# Changing a nanobody's loops against a plant lipid-transfer protein

The starting design was a 126-residue nanobody (VHH) that had no well-defined position on its target, a non-specific lipid-transfer protein from the mallow family, Malvaceae. Binding was never measured; all structures and outcomes here are computational predictions.

Target sequence: MGLSWYLGVVGLVVLVSTASSVHGMTCQQALTELSPCGPFLRDMAPSPAAPCCTAVSDVNAAASTTQARRDLCECFEKNASAYGVKPEKAKLLPGLCGVTVPVPIDPTVNCKTIK

Starting design: QVQLVESGGGPVEAGGSLRLSCAASGRNVGYLDLAWFRQAPGKEREFLSVLFSDSGSTSIADSVKGRFTMSRDPAKITVYLQMNGLKPEDTAVYYCAAYFLFPVDPALAEGRALDWGQGTQVTVSS

Here is the predicted structure of the unmutated complex.
Amino acid sequence: MGLSWYLGVVGLVVLVSTASSVHGMTCQQALTELSPCGPFLRDMAPSPAAPCCTAVSDVNAAASTTQARRDLCECFEKNASAYGVKPEKAKLLPGLCGVTVPVPIDPTVNCKTIK
Amino acid sequence: QVQLVESGGGPVEAGGSLRLSCAASGRNVGYLDLAWFRQAPGKEREFLSVLFSDSGSTSIADSVKGRFTMSRDPAKITVYLQMNGLKPEDTAVYYCAAYFLFPVDPALAEGRALDWGQGTQVTVSS
């Protein structure tokens, strides 16, 4: 009874993950994780909340390959203007969170230049 | 993962009132913008209202302004849609949706939701 249900659920999760990204995290997953950053990115809060900084660290760690970093860069580039993200806030975010990133949270960056 | 559960739908007479609830659960749910949509039979989903998580302010679509209002409980885990002066044209499935940031143009909103609830049916009799 439970075993066949588990196999179906696990299979679905794996397919969704591999269909959207090479390694780890899809665009939708990254945006969901980064939801606590919204108020700062929209310039409605003066600093990122602690859960925002946890999310920045987690998303950065999940982007372990060049392709994963480029995929996330494209995710942010395609979504920033529709959401009203302030580019200057996005550029400040890693530094304010104490996270060293190769440039994954800057909607103005050319994603093809990311190593 | 965010989960959204709508409730409070049902039959109501024209001119009546109904309050819908959307219970949001999941990690960091208090940071999400939450919105109400509806879909009448044979029609596209229609944006109704959004509550911005950081300010608690709301924006209401012109089509229902003055009749519908949106609010949030103090715990920020449930949002409500108060519907007054209901008309047969309000008959629809009502959906709650969660957003990273609600788009500046509501026309882009349907395609940008992180998650949707299952919907709750509202049926307004004449």

Residues are numbered sequentially along each chain, not by an antibody scheme. Each variant carried one change to the best design so far and was compared with it.

## F102I

When F102I was introduced into CDR3, the predicted complex was about as tight as before. Phe102 had no reliable contacts to lose, and the smaller, branched isoleucine only grazed target Arg42. The change was not kept.

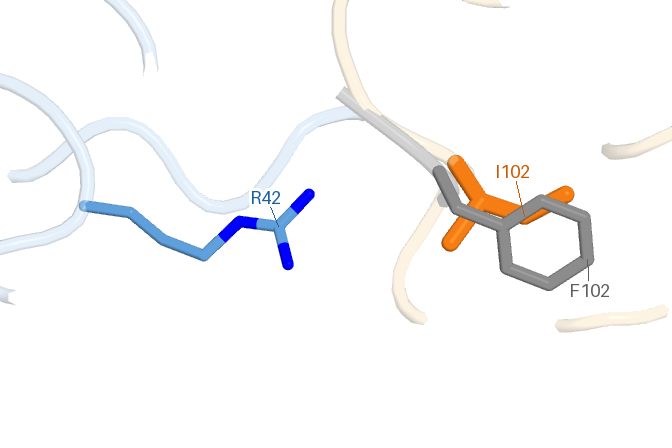
F102I beside target Arg42, with the old side chain in gray, the new one in orange and the target's residues in blue. These views use one predicted model apiece and draw its polar contacts as dashes; a bond that most other predictions lack is treated as absent in the text.

## R27D

Introducing R27D into CDR1 lowered the predicted affinity. The change reversed a positive charge, but the binder lacked a dependable pose with either residue, so no contact explained the loss. Arg27 stayed.

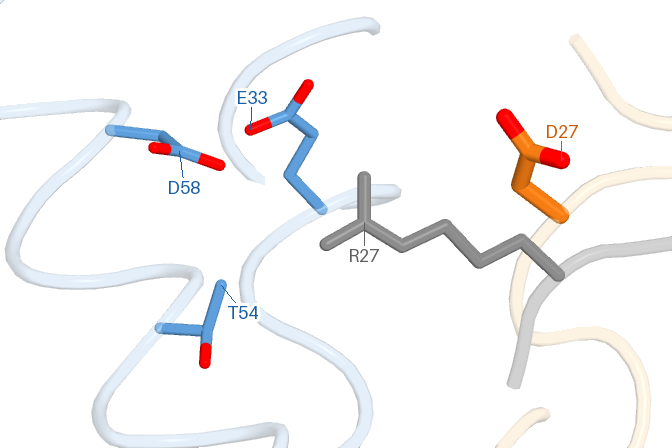
R27D with target Glu33, Thr54 and Asp58.

## F100Q

The F100Q mutant, in CDR3, showed diminished binding in the model. Neither version was placed reliably on the target. Trading an aromatic ring for a polar amide may have removed useful hydrophobic surface, and Phe100 was retained.

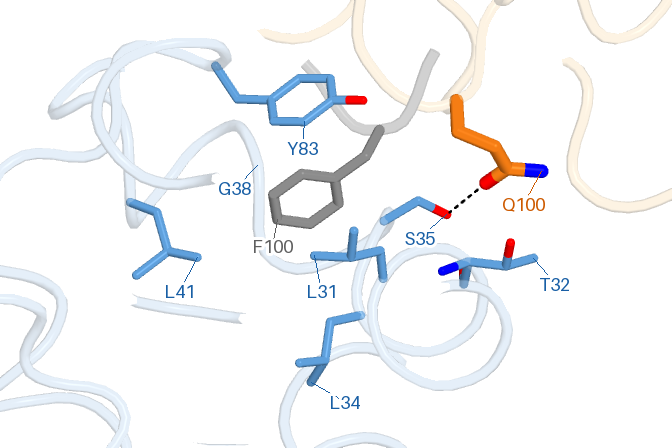
F100Q with target Leu31, Leu34, Ser35, Gly38 and Tyr83.

## L101G

With L101G in CDR3, the predicted association improved, and this became the best design so far. The previously unsettled binder now took up a defined pose, with Gly101 lightly touching target Arg42 and Tyr83. Glycine offers almost nothing to pack against, so the gain probably came from removing an awkward side chain or freeing the loop's backbone.

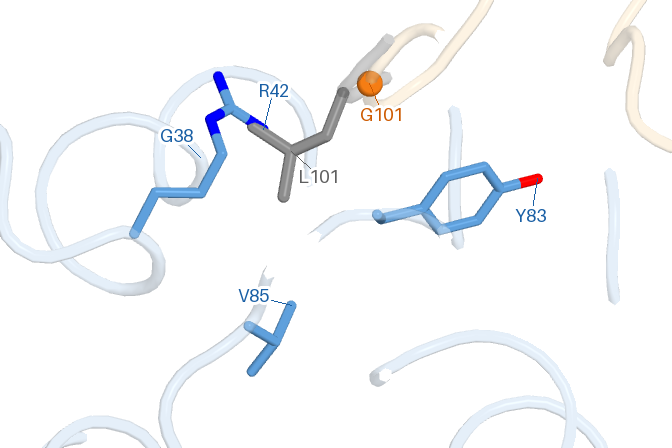
L101G with target Gly38, Arg42, Tyr83 and Val85.

## G101F

The G101F variant was predicted to be a much weaker binder than the best design so far. Glycine's light contact with target Arg42 and Tyr83 gave way to an uncertain pose. Like the original leucine, a bulky hydrophobic group seemed to fit poorly here, so Gly101 stayed.

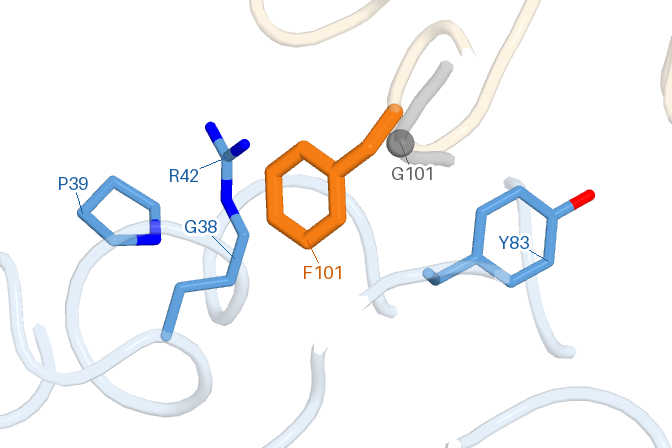
G101F with target Gly38, Pro39, Arg42 and Tyr83.

## L114I

After L114I in CDR3, the binder was predicted to hold the target more loosely. Leu114 had packed against Gln28, Leu31 and Thr32 on a target helix, with its backbone hydrogen-bonded to Gln28. With isoleucine, the binder could no longer be placed reliably. The two are equally large, so branching closer to the backbone was the likely difficulty, and Leu114 remained.

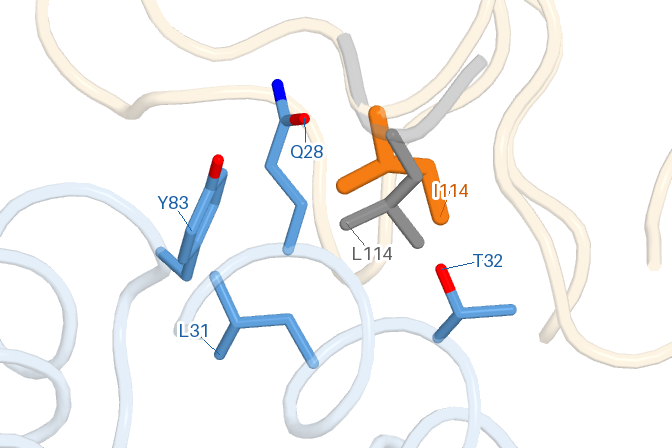
L114I with target Gln28, Leu31, Thr32 and Tyr83.

## R27Y

When R27Y was introduced, the modelled complex was weaker, and the change was dropped. Arg27 had been forming salt bridges with target Glu33 and Asp58, whereas tyrosine left the pose uncertain. Since both a neutral and an acidic replacement had done worse, this patch appeared to prefer a positive charge.

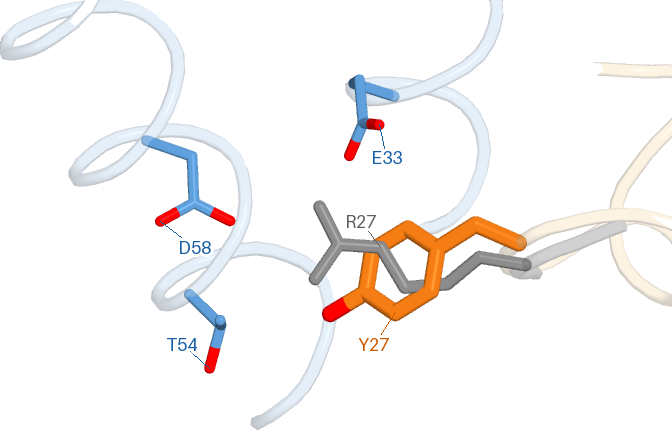
R27Y laid onto the earlier design's pose, with target Glu33, Thr54 and Asp58.

## N28S

Introducing N28S into CDR1 reduced the predicted affinity. Asn28 had rested on target Pro36 and made a backbone hydrogen bond to Ser35, but the serine variant had no settled pose. Serine was perhaps too small to support that packing, and it was not kept.

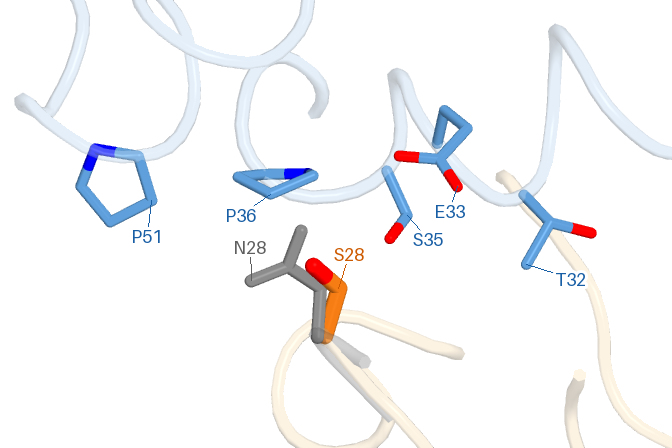
N28S with target Thr32, Glu33, Ser35, Pro36 and Pro51.

## N28T

In the N28T mutant, predicted binding was preserved. Threonine kept asparagine's contact with target Pro36 and the backbone bond to Ser35. It also packed against Glu33 and hydrogen-bonded through its side chain to Ser35 and the Thr32 backbone, while binder Phe100 lost contact with target Gly38.

Threonine's extra methyl group may have supplied the bulk that serine lacked. The added bonds brought no net gain, however, and Asn28 stayed.

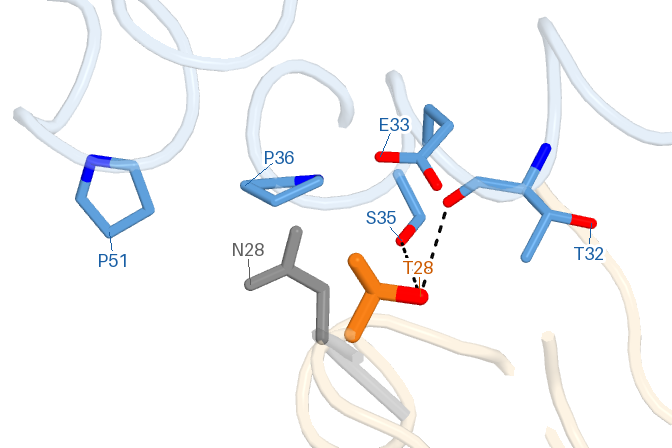
N28T with target Thr32, Glu33, Ser35, Pro36 and Pro51.

## G101Q

With G101Q, the predicted association seemed to hold. Where glycine had only brushed target Arg42, glutamine packed against it and formed a hydrogen bond. Binder Asn28 gained a bond to the target's Glu33 backbone and Tyr31 reached target Pro51, but binder Phe100 lost its backbone bond to Arg42.

Size alone was therefore unlikely to be the problem at position 101, since a flexible, polar side chain could be accommodated. With no improvement, Gly101 was retained.

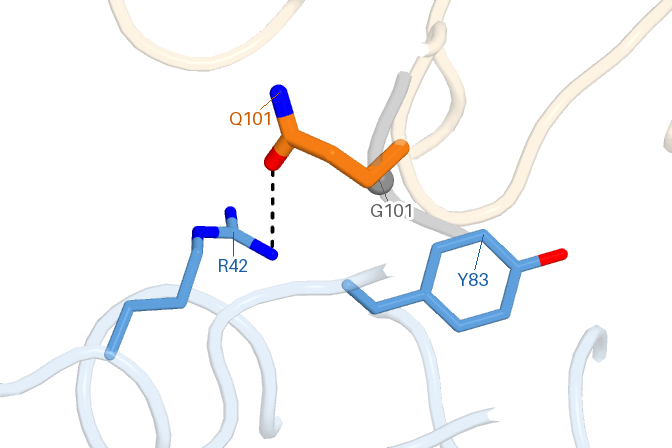
G101Q with target Arg42 and Tyr83.

## D115H

The D115H variant, in CDR3, was predicted to be a much stronger binder and became the best design so far. Asp115 had made no persistent contact with the target, whereas histidine both packed against target Thr32 and hydrogen-bonded to it. An imidazole ring suits threonine, offering a flat face to its methyl group and a polar nitrogen to its hydroxyl. This plausibly extended the grip that neighbouring Leu114 had on the same helix.

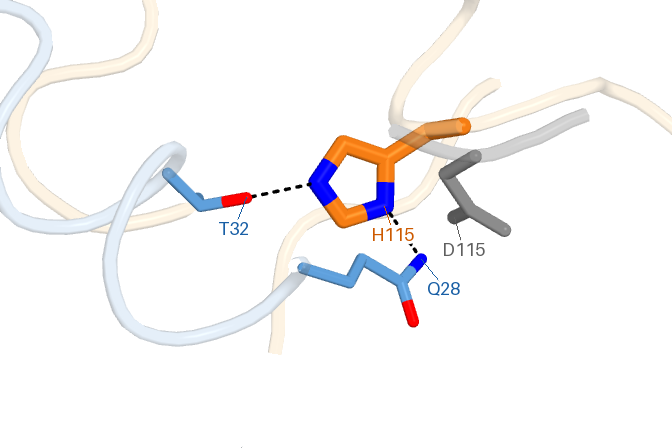
D115H with target Gln28 and Thr32.

## F100W

After F100W, the binder was predicted to hold on far more loosely, and the change was discarded. Phe100 had lain against target Leu31, Leu34, Ser35, Gly38 and Tyr83, with a backbone hydrogen bond to Arg42. Tryptophan lost that bond but kept the packing, reached Leu41 and Val85, and hydrogen-bonded to the Leu31 backbone. In CDR1, binder Arg27 and Asn28 gained contacts with target Glu33, as did Tyr31 with target Pro51.

These richer contacts did not explain the loss. The larger ring may have strained the fit, in a site that seemed to suit phenylalanine better than either tryptophan or glutamine.

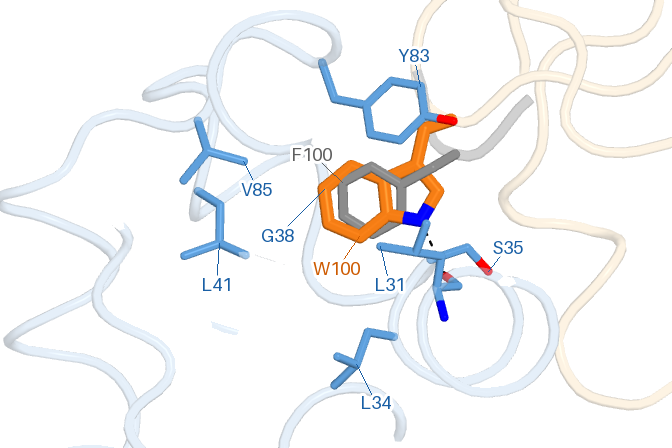
F100W with target Leu31, Leu34, Ser35, Gly38, Leu41, Tyr83 and Val85.

## D54E

When D54E was introduced into CDR2, the predicted complex was tighter, and the change was carried forward. Asp54 had packed against target Pro39, and glutamate added contact with Met44 in a target loop. Binder Asp33 also gained a salt bridge to target Arg42, while Phe100 lost its backbone bond to that arginine. The charge at position 54 was unchanged, so the longer reach and the new ion pair were the likely benefits.

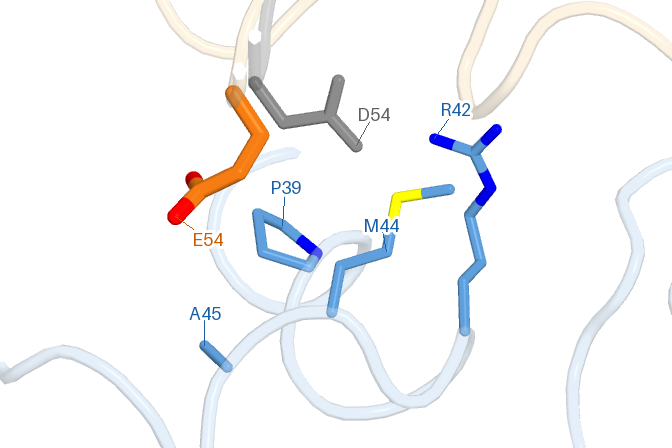
D54E with target Pro39, Arg42, Met44 and Ala45.

## F52I

Introducing F52I into CDR2 raised the predicted affinity, giving a new best design so far. Phe52 had only skimmed target Arg42, whereas isoleucine packed against Met44, as binder Glu54 did. A compact aliphatic group probably fitted the flexible, hydrophobic methionine better than the ring could.

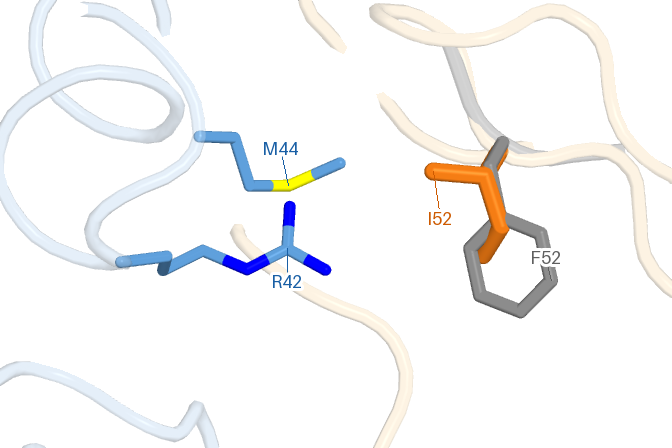
F52I with target Arg42 and Met44.

## G101L

The G101L mutant, which restored the original residue, showed greatly diminished predicted binding and was not kept. Leucine replaced glycine's glancing contacts with packing against target Gly38, Arg42 and Tyr83, and binder Phe102 gained a backbone bond to Arg42. However, binder Asp33 lost its salt bridge to Arg42, and Tyr31 shifted from target Pro39 and Ala49 to Pro51. The leucine appeared to make room for itself at the expense of better contacts in CDR1.

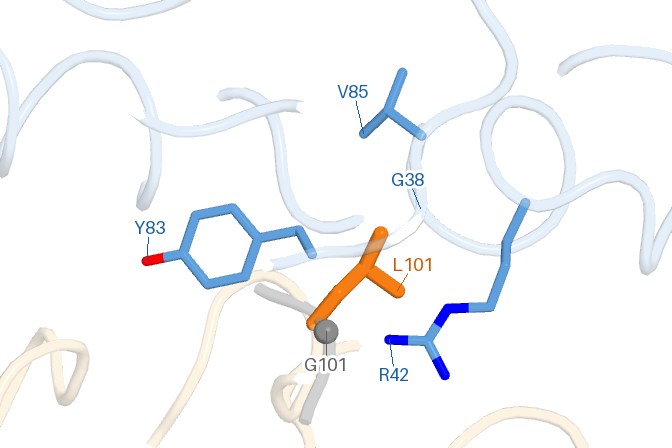
G101L with target Gly38, Arg42, Tyr83 and Val85.

## Y31H

With Y31H in CDR1, the predicted association deteriorated sharply, so Tyr31 stayed. Tyrosine had spanned target Ser35, Pro36, Pro39 and Ala49, but histidine reached only Ser35 and Pro36. Binder Ile52 also lost target Met44, although Asn28 gained a hydrogen bond to the target's Glu33 backbone. Aromatic rings pack well against prolines, and the smaller, more polar imidazole was probably unable to cover this surface.

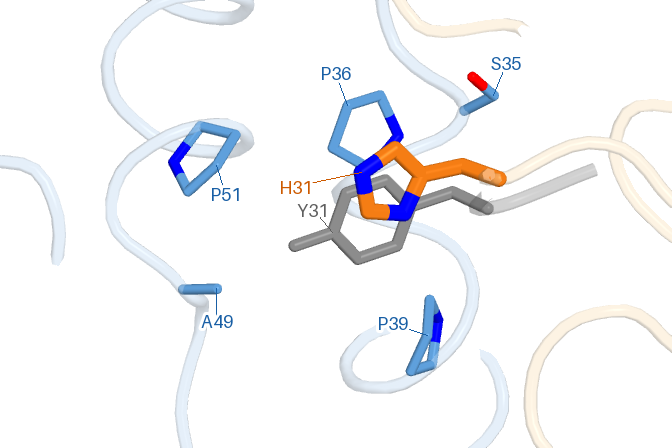
Y31H with target Ser35, Pro36, Pro39, Ala49 and Pro51.

## L32E

The L32E variant, also in CDR1, was predicted to be a weaker binder and was set aside. Glutamate packed against target Ser35 just as leucine had, but binder Tyr31 lost contact with target Pro39. Leu32 may have helped to position its aromatic neighbour, a job less suited to a charged side chain.

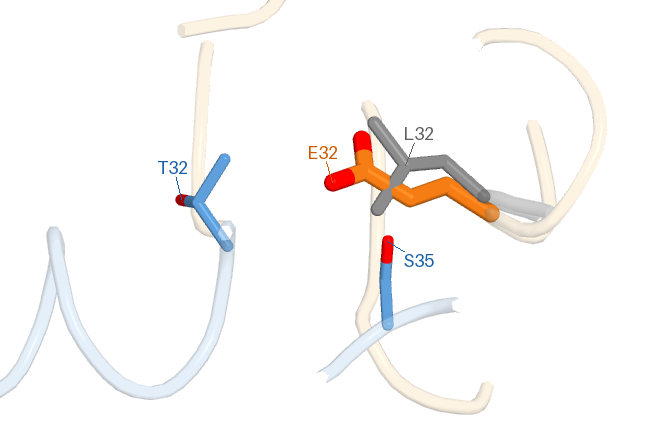
L32E with target Thr32 and Ser35.

## Y31I

After Y31I, the binder was predicted to hold the target far more loosely, and the change was dropped. Tyrosine's packing across target Ser35, Pro36, Pro39 and Ala49 gave way to an uncertain pose. Taken with the histidine result, this suggested that neither hydrophobicity nor a small ring could replace tyrosine's broad face and reach.

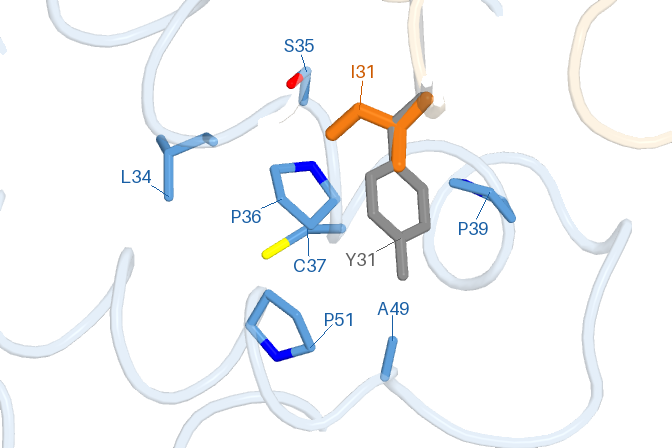
Y31I laid onto the earlier design's pose, with target Ser35, Pro36, Pro39 and Ala49.

## The final design

The best design overall combined L101G, D115H, D54E and F52I. It was predicted to bind far better than the starting design, and its interface was modelled with confidence.

Final sequence: QVQLVESGGGPVEAGGSLRLSCAASGRNVGYLDLAWFRQAPGKEREFLSVLISESGSTSIADSVKGRFTMSRDPAKITVYLQMNGLKPEDTAVYYCAAYFGFPVDPALAEGRALHWGQGTQVTVSS

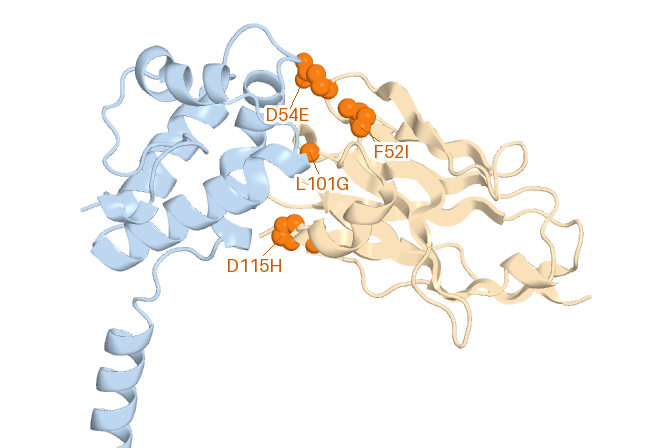
The whole final complex, with the target in pale blue, the binder in pale orange and the side chains that differ from the start as orange spheres.

## What this target wants from a binder

The predictions favor a binder that covers the target's helical surface from Gln28 to Arg42 with well-fitted side chains. Binder Phe100 lay against target Leu31, Leu34, Ser35, Gly38 and Tyr83, while binder Tyr31 spread across target Pro36 and Pro39. Both positions preferred their original aromatic residue to every alternative tried.

Around these rings, CDR1 was best served by a positive Arg27 facing target Glu33, asparagine or threonine at 28, and Leu32 against target Ser35. Binder Asp33 paired with target Arg42, and in CDR2 the aliphatic Ile52 and longer Glu54 reached target Met44. In CDR3, the predictions favor Leu114 on target Gln28 and Leu31, a histidine at 115 that packs and hydrogen-bonds with target Thr32, and glycine or glutamine at 101. Binder Arg112 engaged target Lys78, Asn79, Ala82 and Tyr83, but neither it nor Asp33 was varied.

The predictions argue against bulky hydrophobic residues at binder position 101, smaller ones at 31, tryptophan or glutamine at 100, serine at 28, glutamate at 32, isoleucine at 114 and loss of the positive charge at 27. Extra contacts alone were a poor guide, since tryptophan at 100 and leucine at 101 both touched more of the target and were predicted to bind much less well.